Substitutions in a minibinder against an Actinoplanes anti-sigma regulatory factor

The binder covered a mostly helical surface of an Actinoplanes anti-sigma regulatory factor (a Ser/Thr protein kinase), where arginines lay among aromatic and aliphatic side chains. All structures and outcomes here came from computational prediction, not from measurement.

Target sequence: MTPEITRDFTRADLPTLRTEVERFGTAQGLVGVALYRFVAAVHELATNAIRHGGGAGHLHLRHSATGLRCRVTDHGPGFPAPGRDLTPPDRHALNGRGLWYVRNVATSLHITSDRSGTSVTVTMPG

Starting binder, 64 residues: MKKERLKEEFEELLAFLIERYKEYAAAVKRGKKLGDPRYAFPLDDAEILRKDIEKIRKLYDEEL

Predicted complex (target, then binder):
């Protein structure tokens, strides 16, 4: 009925996940630049979960009456990332440049973050 | 056909992807310099971005 994607992912899954997202957007009628704006936004959310959410995340994509809804959830420690591994002082918060682009293309964007993880939900035209 | 809006959307997307690619490429170079395996993973991300940029440039040229 309503098409959707529900899956866990790690960094190794990112190329396959990108392909799945592109196919989902195409199946919902997105073409051209609209398709790739959608793919870029979802990929950025997934990448943030990997970089800042403990190396794994969960993706839920569906079509709804208001557009294409994407939720990316991780169970990381919240912001900033734990300091166990040596990490140079990079931008690794969700306030990075990729989230800025997502805000520009999304109809709505909601973020929750606490010690149990981070959830980012966007709705995009579609 | 709203060519100006379409052009702006392509240019915005390309600018974002190119900027992100540059950030990942720089992180890879830093990681190779330091031997830090945490930066090895941005190489895969950079390659994904490069392929997307090429694909989008072709589409831009074809549409505009």
């Amino acid at each position: 009925m309503t098409p959707e994607i529900t899956r866990d992912f790690t960094r190794a899954d990112l190329p396959t996940l990108r392909t799945e997202v592109e196919r989902f957007g195409t199946a919902q009628g997105l073409v051209g630049v609209a398709l790739y704006r959608f793919v870029a936004a979802v990929h950025e959310l997934a990448t943030n979960a990997i970089r800042h959410g403990g190396g794994a995340g969960h993706l839920h994509l569906r079509h709804s009456a208001t557009g294409l809804r994407c939720r990316v959830t991780d169970h990381g420690p919240g912001f900033p990332a734990p300091g166990r591994d040596l990490t140079p002082p990079d931008r690794h918060a969700l306030n990075g440049r990729g989230l800025w682009y997502v805000r520009n293309v999304a109809t709505s964007l909601h973020i929750t973050s606490d010690r149990s993880g981070t959830s980012v939900t966007v709705t995009m035209p579609g | 056909m709203k060519k100006e809006r379409l052009k702006e959307e392509f240019e915005e997307l390309l600018a974002f992807l190119i900027e992100r690619y540059k950030e990942y490429a720089a992180a890879v170079k830093r990681g190779k310099k330091l031997g830090d395996p945490r930066y090895a993973f941005p190489l895969d991300d950079a390659e994904i971005l490069r392929k997307d940029i090429e694909k989008i440039r072709k589409l831009y040229d074809e549409e505009l």

The binder met the target with two helices. Each mutant was made from the running best, initially the starting design, and compared with it. Residues belong to the binder unless marked as the target's.

L13W+R20Y ranked lower. On the first helix, Leu13 had rested against target Tyr36, Arg37 and Tyr101, and Arg20 had formed a salt bridge with target Glu44. The binder adopted a different pose, with Trp13 against target Ala40, His43, Glu44 and Tyr101. Added bulk or the lost charge pair could have caused the move.

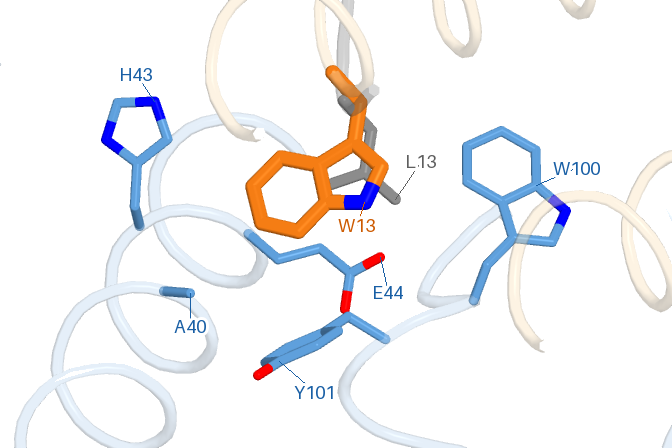
L13W with the old binder laid onto the new pose, showing the old side chain in gray, the new in orange, and target Ala40, His43, Glu44 and Tyr101 in blue. Dashes in these pictures mark polar contacts in a single prediction; only those that persist from model to model count as bonds in the text.

F10M+P42Q left the ranking about the same. Met10 took over the contact of Phe10 with target Val33, one hydrophobic side chain for another, while position 42 on the second helix still only grazed target Arg11.

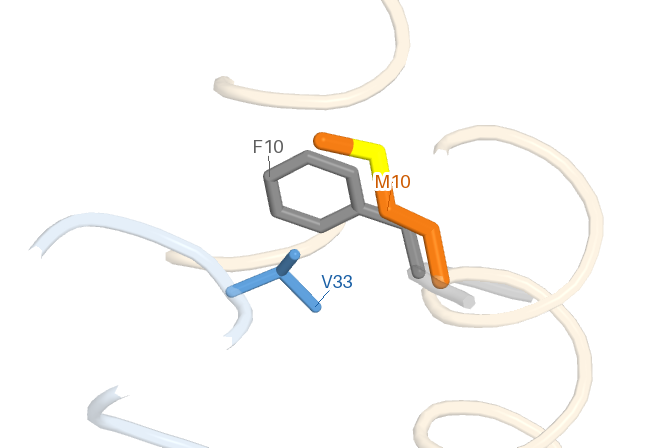
F10M beside target Val33.

F10L+L59E was expected to hurt. Phe10 had touched target Val33, and Leu59 target Gly32 and Tyr36. In an altered pose, Leu10 met target Trp100, while Glu59 bonded with target Arg103 and Asn104. These new partners apparently did not make up for the original packing.

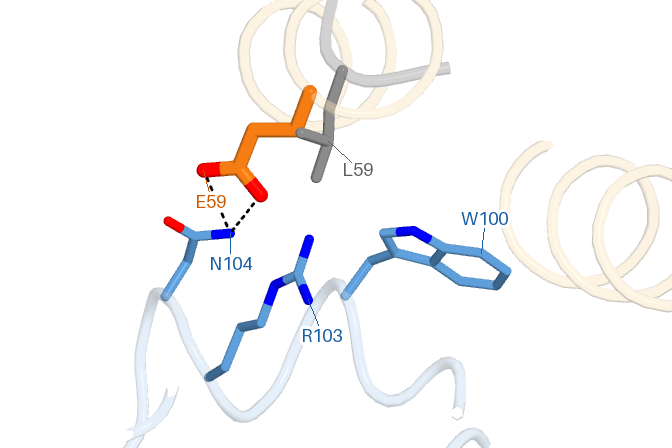
L59E with target Trp100, Arg103 and Asn104, the old binder laid onto the new pose.

R38H+D52Y ranked below the running best. Position 38 made no lasting contact in either form. Asp52 had paired with target Arg18, whereas Tyr52 leaned on target Tyr36 and Val39, so the lost salt bridge seemed the likelier cause.

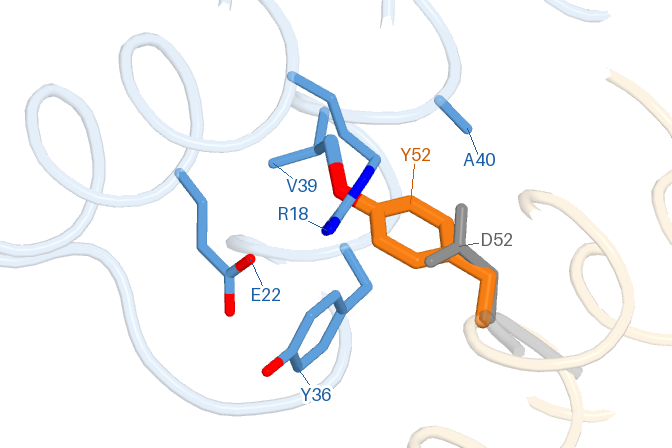
D52Y among target Arg18, Tyr36 and Val39.

E9Q+D45E ranked higher and became the running best. Gln9 lay against target Val33 and Arg37, as Glu9 had. Position 45, now one methylene longer, exchanged a salt bridge with target Arg11 for a hydrogen bond to target His43, and nearby Phe41 gained contact with target Leu14. The second helix may have seated better, though neither substitution was tested alone.

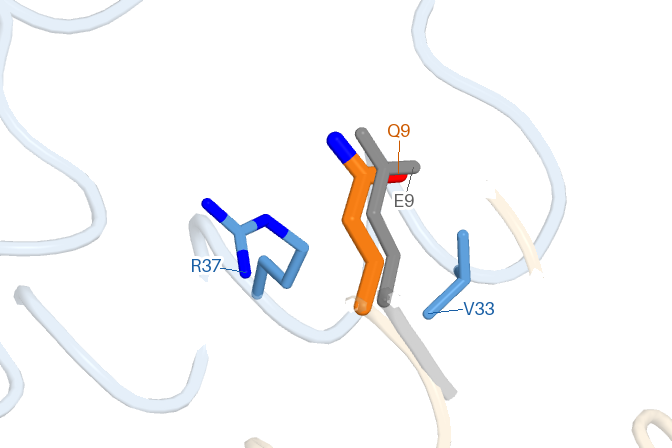
E9Q beside target Val33 and Arg37.

E12A+E19L was expected neither to help nor to hurt. Alanine gave up the salt bridge from Glu12 to target Arg37 and its hydrogen bond to target Asn104, while Leu19 only brushed target Trp100. Those polar bonds may have been worth little, as is common where water competes for them.

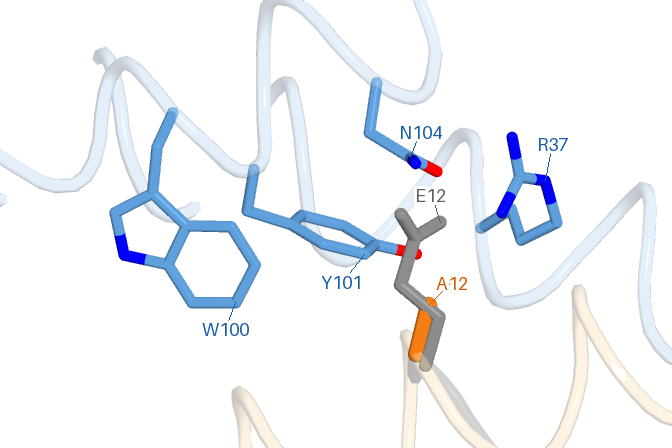
E12A with target Arg37, Trp100, Tyr101 and Asn104.

R20K+L59E ranked about level with the running best. Lys20 preserved the positive charge and the bridge to target Glu44. Glu59 stayed against target Tyr36 and added a hydrogen bond to it. Glutamate was thus tolerated here, hinting that the earlier drop with F10L+L59E involved Leu10 or that particular combination.

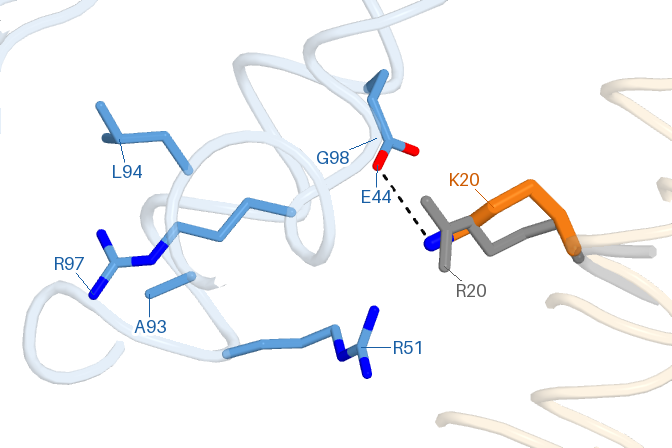
R20K near target Glu44, Arg51 and Arg97.

Q9N+L13F ranked far lower. The shorter Asn9 nearly lost touch with target Val33 and Arg37. Phe13 added target Val33 and Ala40 to the leucine's partners, but Leu6 came away from target Val33, and Glu12 from target Arg37 and Tyr101. The larger ring may have gained its contacts at its neighbours' expense.

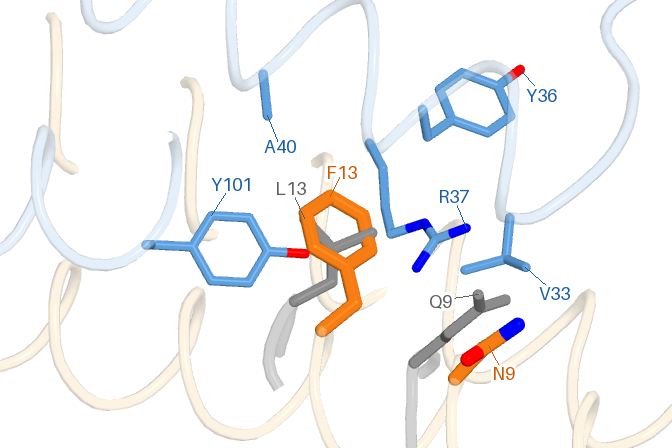
L13F and Q9N with target Val33, Tyr36, Arg37, Ala40 and Tyr101.

With A40L+K55R, the ranking hardly moved. Leu40 made a backbone hydrogen bond with target Arg11. Arg55 kept the lysine's contact with target Tyr36 and bridged to target Glu22, but it also sat near target Arg18, so attraction and repulsion may have cancelled.

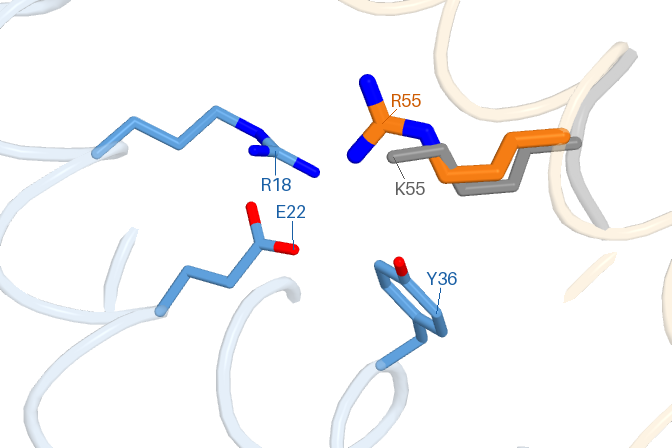
K55R among target Arg18, Glu22 and Tyr36.

L6F+L13Y was expected to hurt greatly. Leu6 had covered target Val33, and Leu13 had fitted among target Tyr36, Arg37 and Tyr101. The mutant could not be placed reliably, leaving its contacts unknown, but crowding at position 13 would agree with the tryptophan and phenylalanine results.

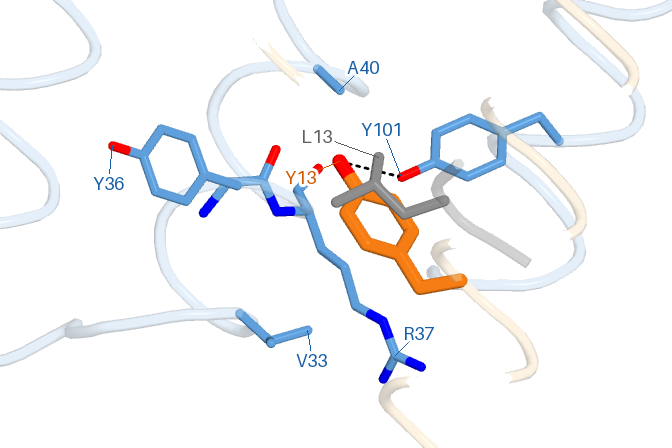
L13Y with target Tyr36, Arg37 and Tyr101.

E12Q+Y24D made no clear difference to the ranking. Gln12 held target Arg37 by a hydrogen bond in place of a salt bridge. Tyr24 had lain against target Arg51 and hydrogen-bonded to it, and Asp24 paired with it by charge. Keeping both arginines engaged may explain the even result.

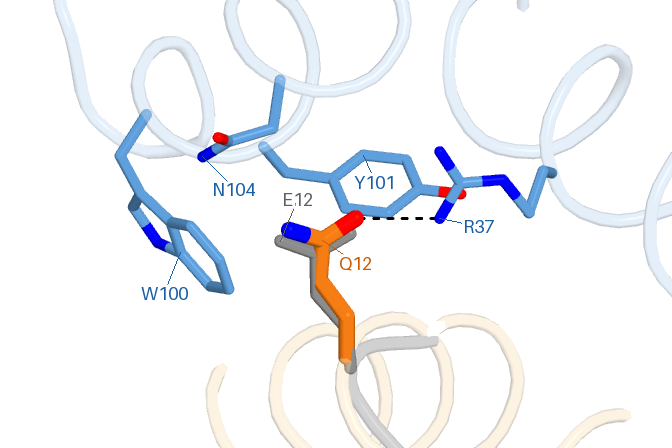
E12Q near target Arg37, Trp100, Tyr101 and Asn104.

A40S+E45K ranked lower. Ser40 hydrogen-bonded to target Arg11, and Lys45 to target Thr47 as well as the glutamate's partner, target His43. However, Phe41 lost contact with target Thr47. That loss, or a new positive charge facing an arginine-rich surface, may have outweighed the added bonds.

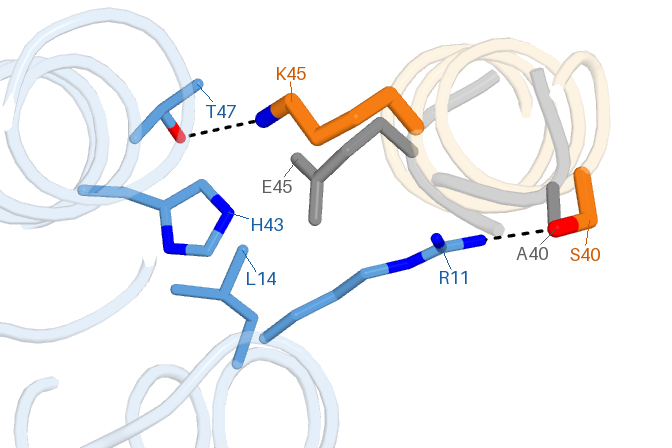
E45K and A40S with target Arg11, Leu14, His43 and Thr47.

E19A+E23D ranked much like the running best. Neither glutamate had held a steady partner in that design. Ala19 now touched target Arg97 and Asp23 formed a salt bridge with it, without evident net benefit.

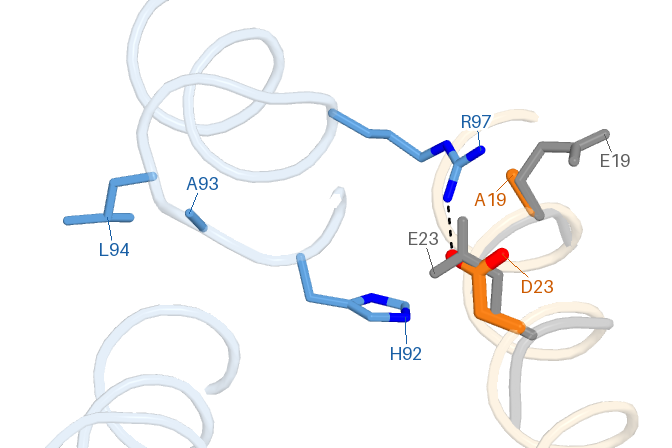
E23D and E19A near target His92, Ala93, Leu94 and Arg97.

F16V+Y24E fell far lower in the ranking, and no dependable pose emerged. Phe16 had spanned target Glu44 and Tyr101, a surface that the small, branched valine would struggle to cover. Since position 24 had already accepted an acidic residue, losing the Phe16 ring was the more plausible cause.

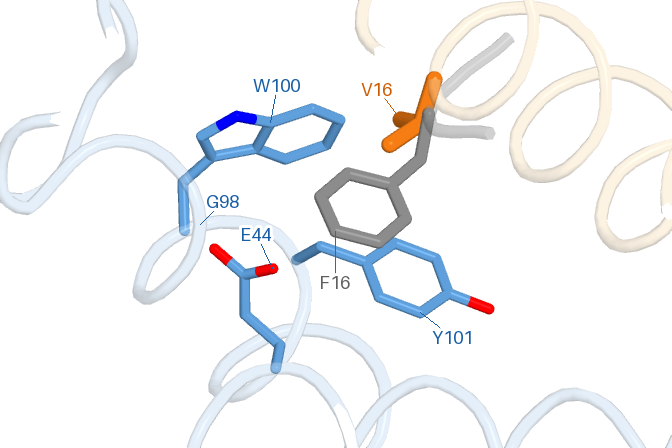
F16V laid onto the earlier pose, with target Glu44, Gly98, Trp100 and Tyr101.

L13G+Y24W was expected to hurt severely, and the binder's placement was uncertain. Glycine removed the side chain lying among target Tyr36, Arg37 and Tyr101, and it also tends to destabilize helices. Trp24, replacing the tyrosine at target Arg51, may have contributed. Still, mutants with larger and smaller residues at position 13 had all ranked lower, suggesting a site sized for leucine.

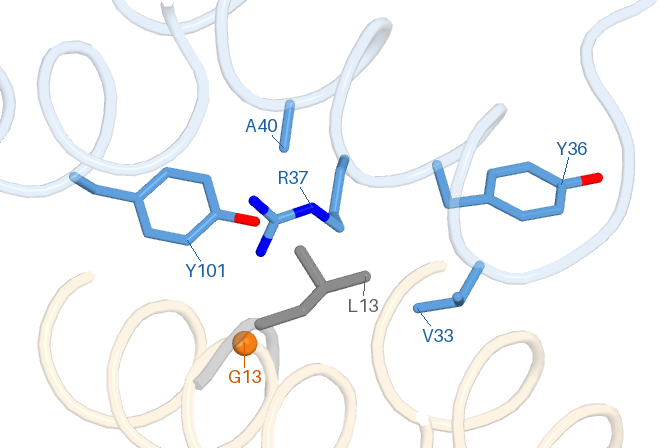
L13G laid onto the earlier pose, with target Tyr36, Arg37 and Tyr101.

E12H+Y24F ranked lower than the running best. His12 replaced the salt bridge to target Arg37 with a hydrogen bond, and Phe24 stayed on target Arg51 without the tyrosine's hydrogen bond. Position 12 had tolerated losing its charge before, so the missing hydroxyl or the histidine's shape may have mattered; the contacts did not settle which.

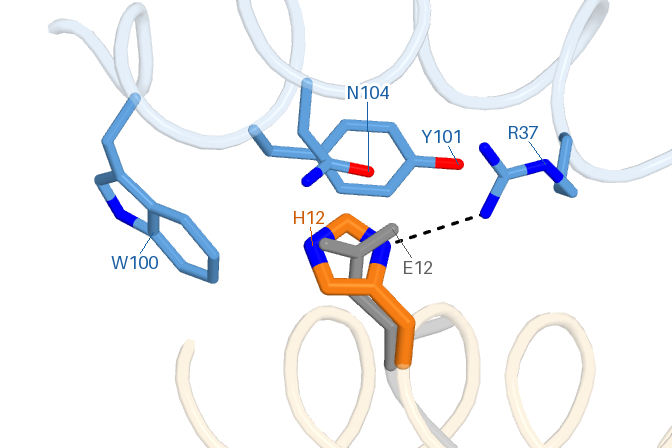
E12H beside target Arg37, Trp100, Tyr101 and Asn104.

L6M+I56R ranked much lower and gave no trustworthy pose. Leu6 had touched target Val33, and Ile56 target Tyr36. Methionine is a mild replacement for leucine, so suspicion fell mainly on putting a long, charged arginine into the hydrophobic contact at position 56.

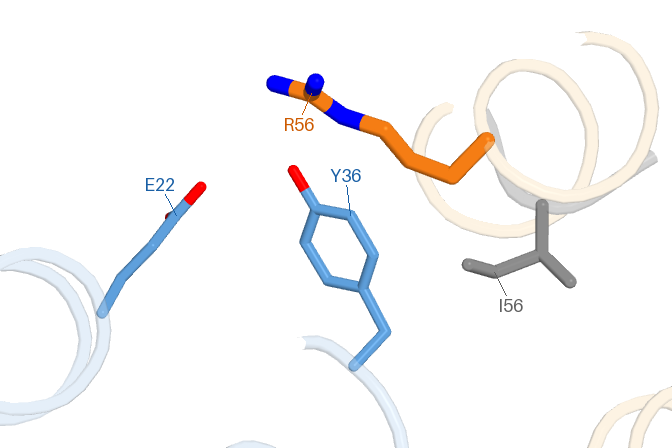
I56R laid onto the earlier pose, with target Glu22 and Tyr36.

E23D+L49Y was expected to help, and both substitutions were kept. Neither original residue had made a steady contact. Asp23 bridged to target Arg97, while Tyr49 only skimmed target His43 and Glu44. Glu19 engaged target Arg97 and Trp100, and Ile48 reached target Arg18, although Leu6, Tyr24 and Phe41 lost some packing. Because E23D had brought no gain alongside E19A, the benefit may have depended on retaining Glu19, adding Tyr49, or both.

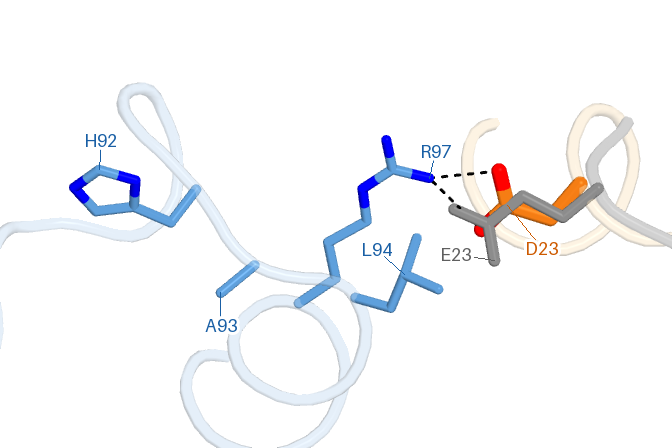
E23D near target His92, Ala93, Leu94 and Arg97.

The best design overall carried E9Q+E23D+D45E+L49Y. It ranked far higher than the start, and its interface was predicted with confidence.

Final binder: MKKERLKEQFEELLAFLIERYKDYAAAVKRGKKLGDPRYAFPLDEAEIYRKDIEKIRKLYDEEL

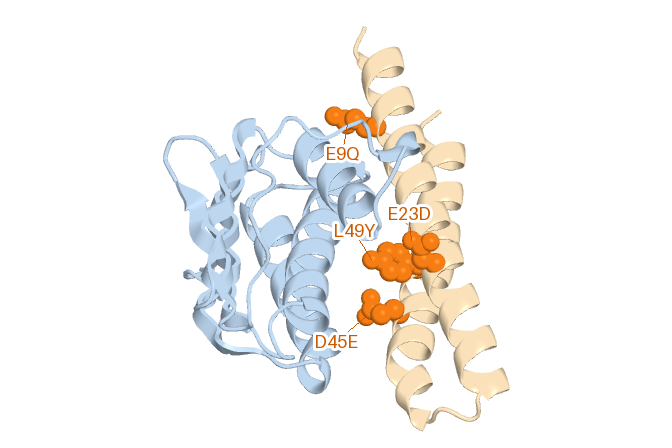
The whole final complex, with the target in pale blue, the binder in pale orange and side chains that differ from the start as orange spheres.

Taken together, the predictions favored a hydrophobic centre with a polar, largely acidic rim, although paired substitutions left each position's role an inference. On the first helix, they favored leucine at 13 against target Tyr36 and Tyr101, phenylalanine at 16 against target Glu44, Trp100 and Tyr101, and phenylalanine or methionine at 10 on target Val33. On the second, the best design kept Ile56 and Leu59 on target Tyr36, and Phe41 on target Arg11 and Leu14.

Around that centre, the preferred arrangement had Gln9 beside target Arg37, Glu19 and Asp23 facing target Arg97, a positive residue at 20 for target Glu44, Glu45 at target His43, and Asp52 at target Arg18. Positions 12, 55 and 59 allowed some variation. The changes to avoid, by these predictions, were aromatics or glycine at 13, a small side chain at 16, a positive charge at 45 or 56, and loss of the acid at 52.